# A nanobody against a Prevotella HIT domain protein

The starting design is a 114-residue nanobody that sits across several loops and neighbouring helices of its target, a HIT domain-containing protein from Prevotella.

Target: MKSDPKDCLYCQNNETLHSLMLEVTELSVSRVFIFKEQTYKGRCLVAYKDHVDDLNLLSDDNRNAFMDDVARVTRAMQKLFHPDKINYGAYSDTLEHLHFHLVPKYTGGPDFGGVFRMNPQNIYLTDGEYAQMAEALRKELE

Starting nanobody: QVQLVESGGGLVQVGGSLRLSCVVSGSIPFLGLVGWYRQAPGKRREMVADILAIGIAVYAGSVKGRFTISRDNAKKTSYLQMNNVKPEDTGVYYCRLSYKGDYWGQGTQVTVSS

The two are predicted to dock like this:
Amino acid sequence: MKSDPKDCLYCQNNETLHSLMLEVTELSVSRVFIFKEQTYKGRCLVAYKDHVDDLNLLSDDNRNAFMDDVARVTRAMQKLFHPDKINYGAYSDTLEHLHFHLVPKYTGGPDFGGVFRMNPQNIYLTDGEYAQMAEALRKELE
Amino acid sequence: QVQLVESGGGLVQVGGSLRLSCVVSGSIPFLGLVGWYRQAPGKRREMVADILAIGIAVYAGSVKGRFTISRDNAKKTSYLQMNNVKPEDTGVYYCRLSYKGDYWGQGTQVTVSS
């Protein structure tokens, strides 16, 4: 079953997208976002630039470029936030547009050693703090 | 070998102010997540504030607006400024560093008196 770009929050750049995340920048084949819920402090998303439903549907070159973009964001997160580990999650049962959650974890912090929670709905920052985080990531990714 | 040493605890009157400091020593870089936690007698240790290396802080609801966490990365020191303290702020305050491990200080007592 093919997903429809008209139902995709990434493709429509709609109010639902803006309620969940803040766009930071674009990379070679990706859009990079900060997830607004910050239980895992520094959590980002990397979405493929076009509406593609699965990793296996990309050409080898585009898949390699996408994973390189994911690694670039990981390196930026490591330099800025110094997490002990980053968890990667690609869950597209309902939102099929190819995207990865990059979830930083700190030893002794929430869910270290286990599976991260997709929507904890617990920790939110101020607008100024989101702007500060986004600027730091943007500069590191340039 | 990593040591976290808290200081600045003591007796403070309700509505008063107190500043806690935590110096990290040893060969570990002062990176990652730095926090302050507290424990009242008979209660579990709870988060008071966390701060990222880039200076973004998160606070427990009970202290938001009254406490401020900061860090001086060059001095490997974190600070907790406690303003308008309340009796429920009484407890042992612990400094925490999460970076390639989970490191805790030995704690400093804060007692809020009327």

Numbering is sequential along each chain, with no antibody scheme. In CDR1, Leu31 lies against target His82, and Leu33 against target Lys41 and Tyr106. In CDR2, Asp50 forms a salt bridge with that lysine, while Leu52, Ile54, Ile56 and Val58 cover a patch including target Phe81, Ile123 and Met133. CDR3 meets target His82, Asp84, Thr107 and Gly108.

All structures and binding outcomes here are computed, not measured.

## Round 1: Leu31Pro/Leu52Glu

The Leu31Pro/Leu52Glu variant's predicted grip on the target is far looser than before. Leu31 had touched target His82, and Leu52 target Lys41 and Phe81, but the variant has no reliable placement. A carboxylate beside Phe81 could be costly to bury, or proline could distort CDR1.

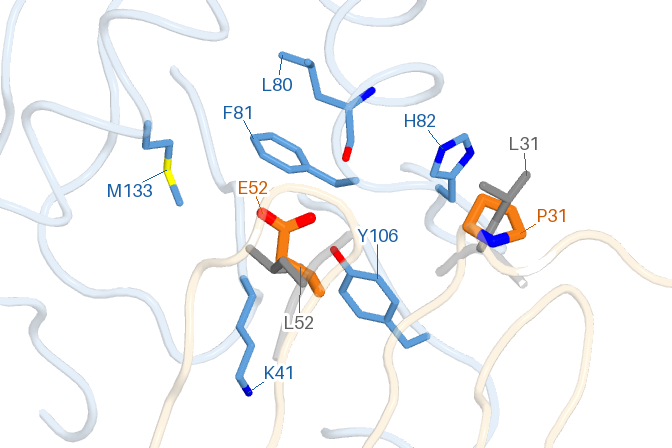
Leu31Pro/Leu52Glu laid onto the earlier pose, with old side chains gray, new ones orange, and target residues including Lys41, Phe81 and His82 blue. These views use one predicted model apiece and draw its polar contacts as dashes; the discussion ignores those that don't recur across predictions.

## Round 2: Tyr99Phe/Gly101Pro

In this model, Tyr99Phe/Gly101Pro appears to leave the nanobody much worse at binding. Tyr99 had rested on target His82, with Gly101 grazing target Asp84 and Thr107; now no convincing pose emerges. Proline restricts the backbone and removes its amide hydrogen, which may upset CDR3.

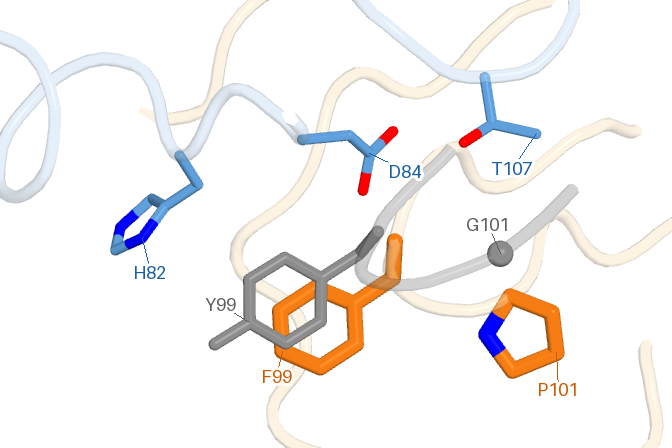
Tyr99Phe/Gly101Pro beside target His82, Asp84 and Thr107.

## Round 3: Leu31Ile/Asp50Glu

Leu31Ile/Asp50Glu likely makes a poorer binder than the parent sequence. Ile31 still meets target His82, and Glu50 keeps the salt bridge to target Lys41. Elsewhere, Ser98 gains a hydrogen bond to target Asp84, while Arg96 loses its packing against target Gly108. These small shifts do not clearly explain the decline.

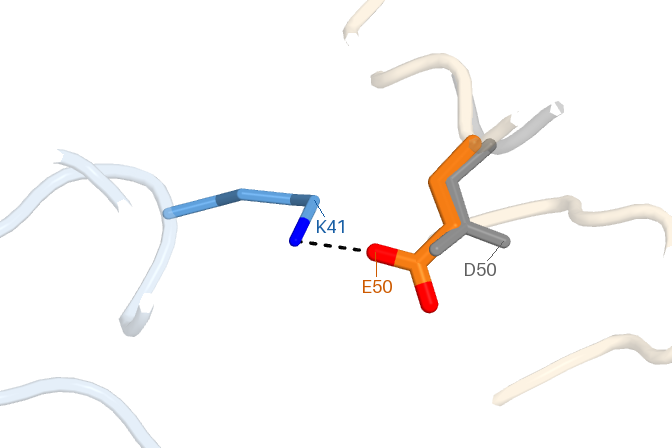
Asp50Glu beside target Lys41.

## Round 4: Leu31Phe/Arg96Thr

As a result of Leu31Phe/Arg96Thr, predicted affinity decreases. Phe31 stays against target His82, but Thr96 loses the arginine's packing and hydrogen bond to the backbone of target Gly108. Threonine is probably too short to reach, though the phenylalanine may share the blame.

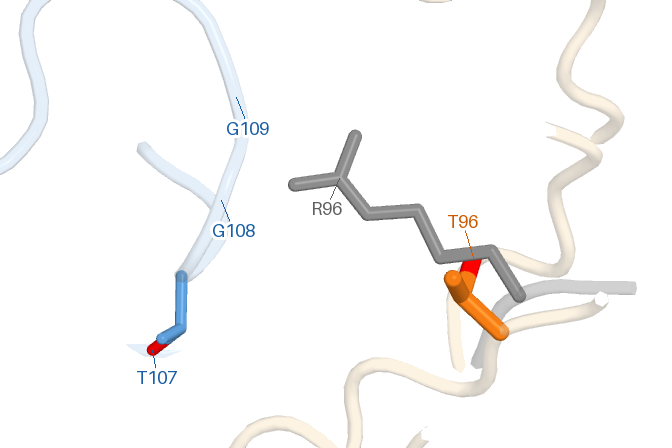
Arg96Thr near target Thr107, Gly108 and Gly109.

## Round 5: Arg96Phe

The sequence containing Arg96Phe is predicted to bind far more loosely. Arg96 had hydrogen-bonded to the backbone of target Gly108, and the variant cannot be placed with confidence. A rigid ring with no donor seems ill suited to this stretch of polar backbone.

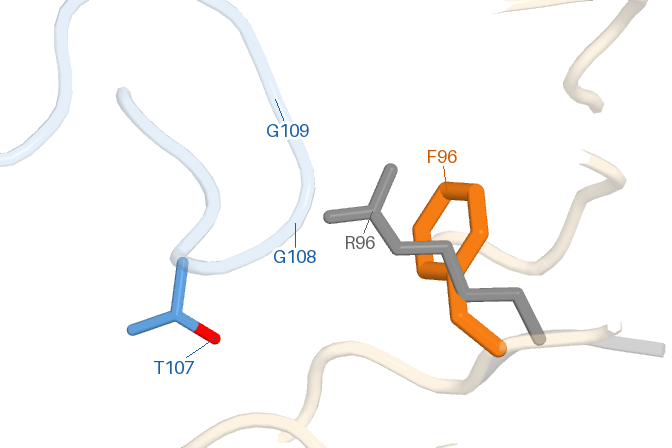
Arg96Phe near target Thr107, Gly108 and Gly109.

## Round 6: Leu52Met

The Leu52Met variant's modelled grip is tighter than before. Met52 keeps the leucine's contacts with target Lys41 and Phe81 and also reaches target Met133. Its longer, unbranched chain plausibly fits this hydrophobic patch better. The variant becomes the parent sequence.

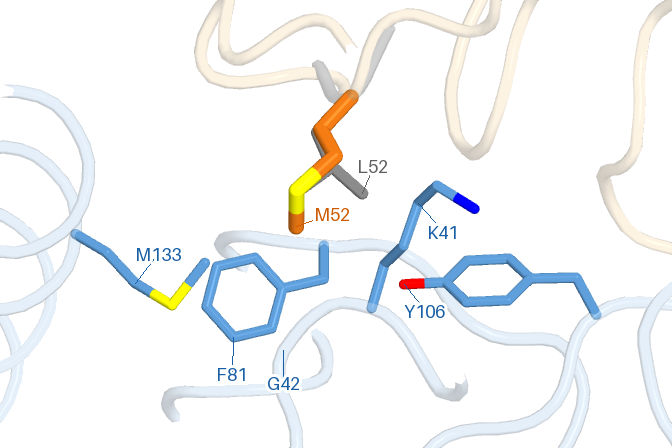
Leu52Met among target Lys41, Phe81 and Met133.

## Round 7: Leu33Ser/Ile56Met

In this model, Leu33Ser/Ile56Met appears to leave the nanobody far worse at binding. In the parent sequence, Leu33 touches target Lys41 and Tyr106, and Ile56 lies along target Leu125, Glu129, Gln132 and Met133. The variant finds no dependable pose. Serine gives up nonpolar surface and methionine adds flexibility, so either could be responsible.

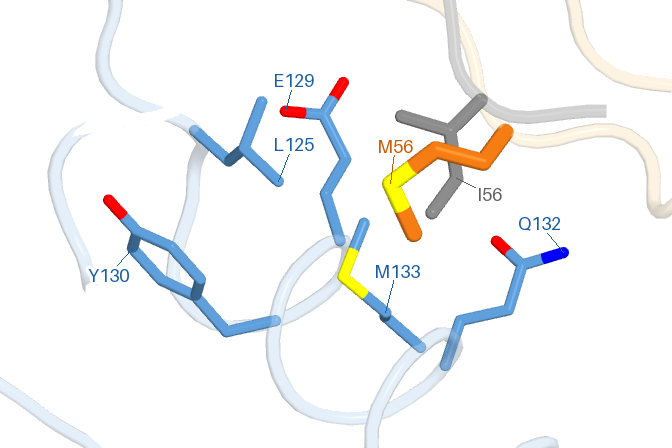
Ile56Met beside target Leu125, Glu129, Gln132 and Met133.

## Round 8: Gly32Asp/Gly55Val

With Gly32Asp/Gly55Val, the nanobody is likely a much poorer binder than the parent sequence. Gly32 had only brushed target Phe81 and His82, and Gly55 target Gln132, yet the placement becomes uncertain. There may be little room for side chains, or the loops may need backbone angles that favor glycine.

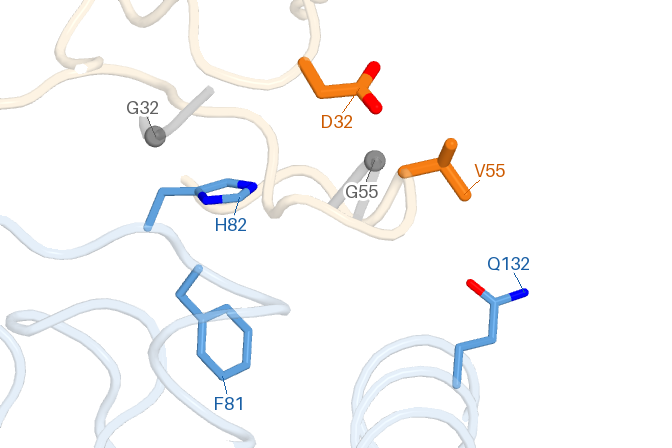
Gly32Asp/Gly55Val near target Phe81, His82 and Gln132.

## Round 9: Ala57Pro/Val58Phe

As a result of Ala57Pro/Val58Phe, computed affinity increases. Phe58 retains the valine's contacts with target Lys41 and Ile123 and extends to Gln38, Leu125 and Met133. Pro57 settles against target Glu129, which the alanine had hardly reached.

Framework Lys64 gains a hydrogen bond to the backbone of target Tyr124, as does Arg96 to that of target Thr107. Meanwhile, Ile54 leaves target Leu80, and Ile56 leaves target Leu125 and Glu129. The larger ring may fill spare space while proline steadies the backbone, but their contributions cannot be separated. Both changes carry forward.

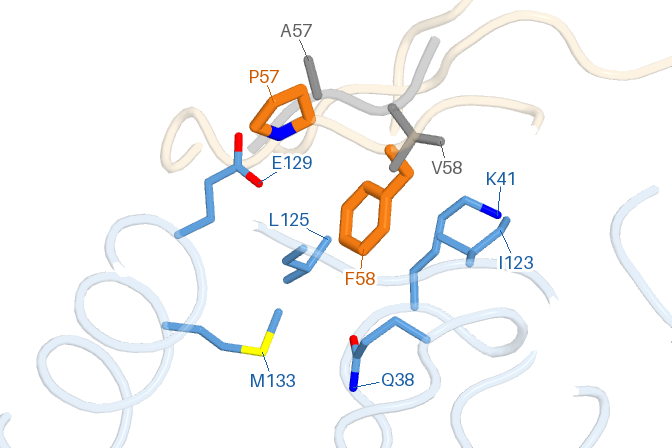
Ala57Pro/Val58Phe among target Gln38, Lys41, Ile123, Leu125, Glu129 and Met133.

## Round 10: Met52Phe/Asp102Gln

The sequence containing Met52Phe/Asp102Gln is expected to bind more tightly. Phe52 stays on target Lys41 and Phe81, exchanging target Met133 for Gly42. Gln102 touches target Thr107, as the aspartate did. Ile54 loses contact with target Phe81, and Phe58 with target Met133.

The contacts alone do not explain the gain, which might come from aromatic packing against Phe81 or from removing a charge beside Thr107. Both changes join the parent sequence.

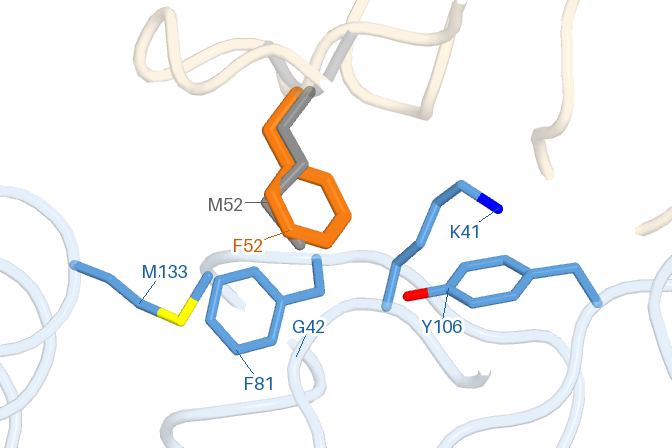
Met52Phe among target Lys41, Gly42, Phe81 and Met133.

## Round 11: Leu31Tyr/Ile54Thr

The Leu31Tyr/Ile54Thr variant's predicted grip is looser than before. Tyr31 remains on target His82, Thr54 keeps the backbone hydrogen bond to target Gln132, and Phe58 regains target Met133. Both replacements add polarity, but the contacts show no evident cause for the loss.

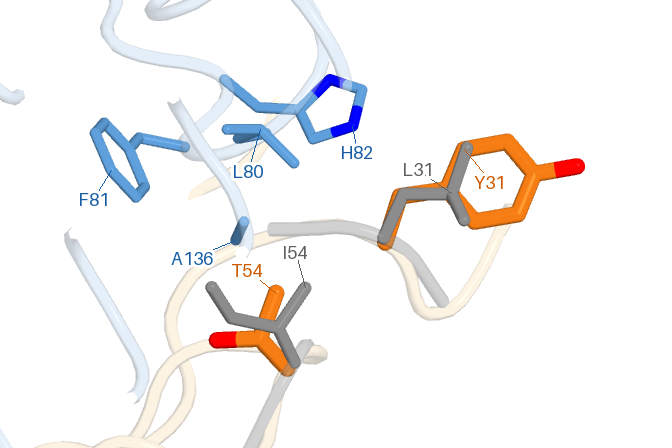
Leu31Tyr/Ile54Thr near target Leu80, Phe81, His82 and Ala136.

## Round 12: Phe52Pro/Ser98Thr

In this model, Phe52Pro/Ser98Thr appears to leave the nanobody much worse at binding. Pro52 keeps target Phe81 but loses Lys41 and Gly42, while Thr98 presses against target Tyr106, which the serine only skimmed. New contacts from binder Met47, Ile54 and Ile56 to target Ile123, Phe81 and Glu129, respectively, do not compensate. Poorer cover for Lys41 is a plausible cause, although neither change is tested alone.

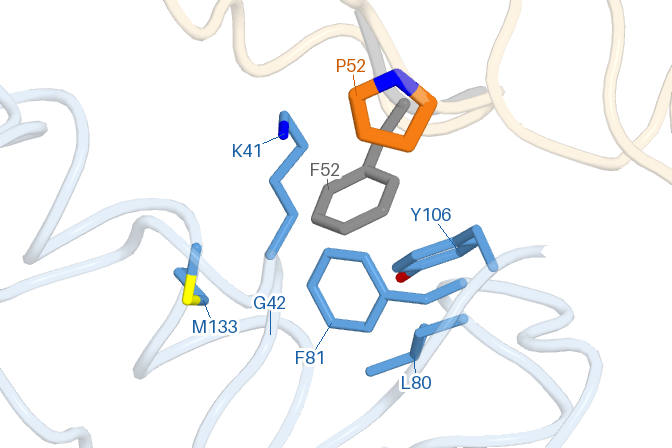
Phe52Pro among target Lys41, Gly42 and Phe81.

## Round 13: Leu33Pro

Leu33Pro likely leaves binding on par with the parent sequence. Pro33 preserves the contacts with target Lys41 and Tyr106, and both Phe52 and Phe58 pick up target Met133. A compact nonpolar ring apparently suffices here, but with no advantage the parent sequence keeps leucine.

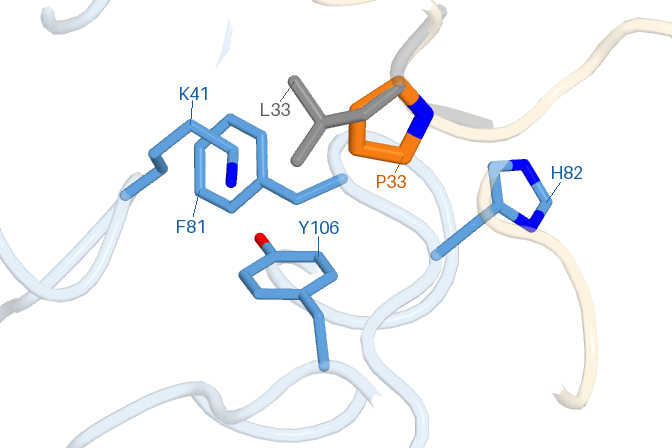
Leu33Pro beside target Lys41 and Tyr106.

## Round 14: Tyr99Phe

With Tyr99Phe, predicted affinity holds. Either ring rests on target His82, so the hydroxyl seems dispensable. This points to Gly101Pro as the trouble in round 2, although the parent sequence was different then. Tyr99 stays.

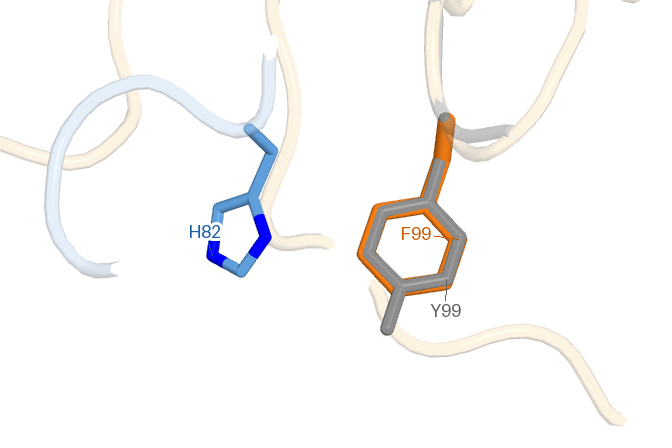
Tyr99Phe beside target His82.

## Round 15: Arg96Lys/Tyr99Trp

The sequence containing Arg96Lys/Tyr99Trp is predicted to bind about as tightly as before. Lys96 reproduces the arginine's hydrogen bond to the backbone of target Thr107, and Trp99 takes over the contact with target His82. A long, positively charged donor and an aromatic ring seem to be what these sites need. Neither change is kept.

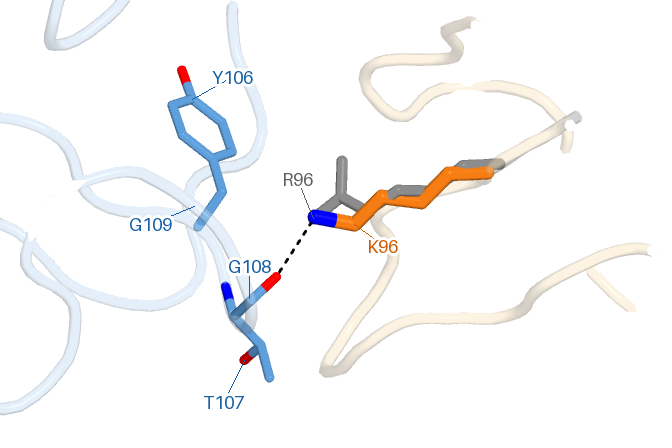
Arg96Lys near target Tyr106, Thr107, Gly108 and Gly109.

## Round 16: Asp50Ile/Tyr99Ser

The Asp50Ile/Tyr99Ser variant's computed grip is far looser than before, and its pose is unreliable. Isoleucine cannot form the aspartate's salt bridge to target Lys41, and serine has no ring to lay on target His82. Enclosing the lysine without a countercharge is probably costly, but either loss could matter.

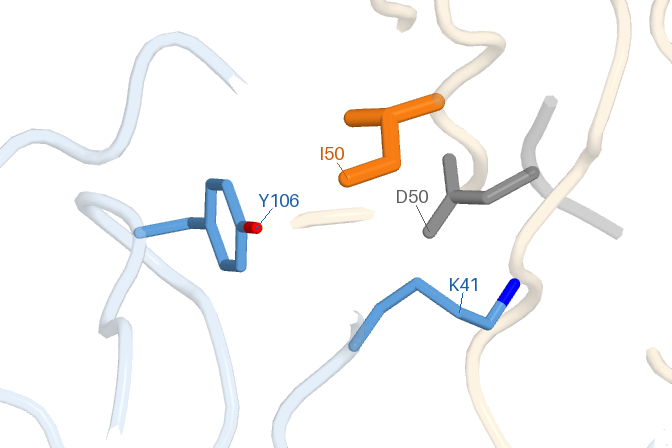
Asp50Ile beside target Lys41 and Tyr106.

## The final design: Leu52Phe/Ala57Pro/Val58Phe/Asp102Gln

The best design comes from round 10. It is predicted to bind far better than the starting nanobody, with a confidently modelled interface.

Final nanobody: QVQLVESGGGLVQVGGSLRLSCVVSGSIPFLGLVGWYRQAPGKRREMVADIFAIGIPFYAGSVKGRFTISRDNAKKTSYLQMNNVKPEDTGVYYCRLSYKGQYWGQGTQVTVSS

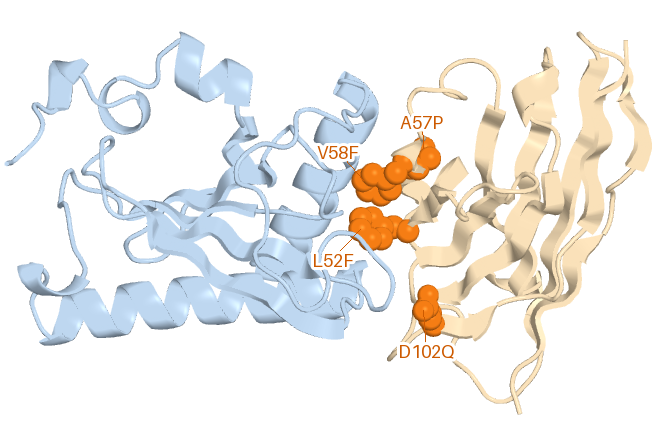
The whole final complex, with the target pale blue, the nanobody pale orange, and side chains that differ from the start as orange spheres.

## What this target wants

The predictions favor a binder built around target Lys41, with Asp50 pairing with its charge and nonpolar residues at 33, 52 and 58 surrounding it. Leucine or proline serves at 33. At 52, methionine improves on leucine, the only gain traced to a single change. The best design has phenylalanine at 52, against target Phe81, and at 58, against target Ile123 and Leu125, though these arrive with Gln102 and Pro57, respectively.

In CDR3, the models favor arginine or lysine at 96 to reach the target backbone around Thr107, and accept tyrosine, phenylalanine or tryptophan at 99 against target His82. Lys100 and Gly101 make backbone hydrogen bonds to target Asp84 in the final complex, a reason to preserve that turn.

The clearest change to avoid is Arg96Phe. Paired changes also argue, less directly, against shortening residue 96, replacing Asp50 or the glycines at 32, 55 and 101, placing glutamate or proline at 52, or putting serine at 33 or 99. Every pair that replaces Leu31, Ile54 or Ile56 lowers predicted binding, so those residues are safest left alone.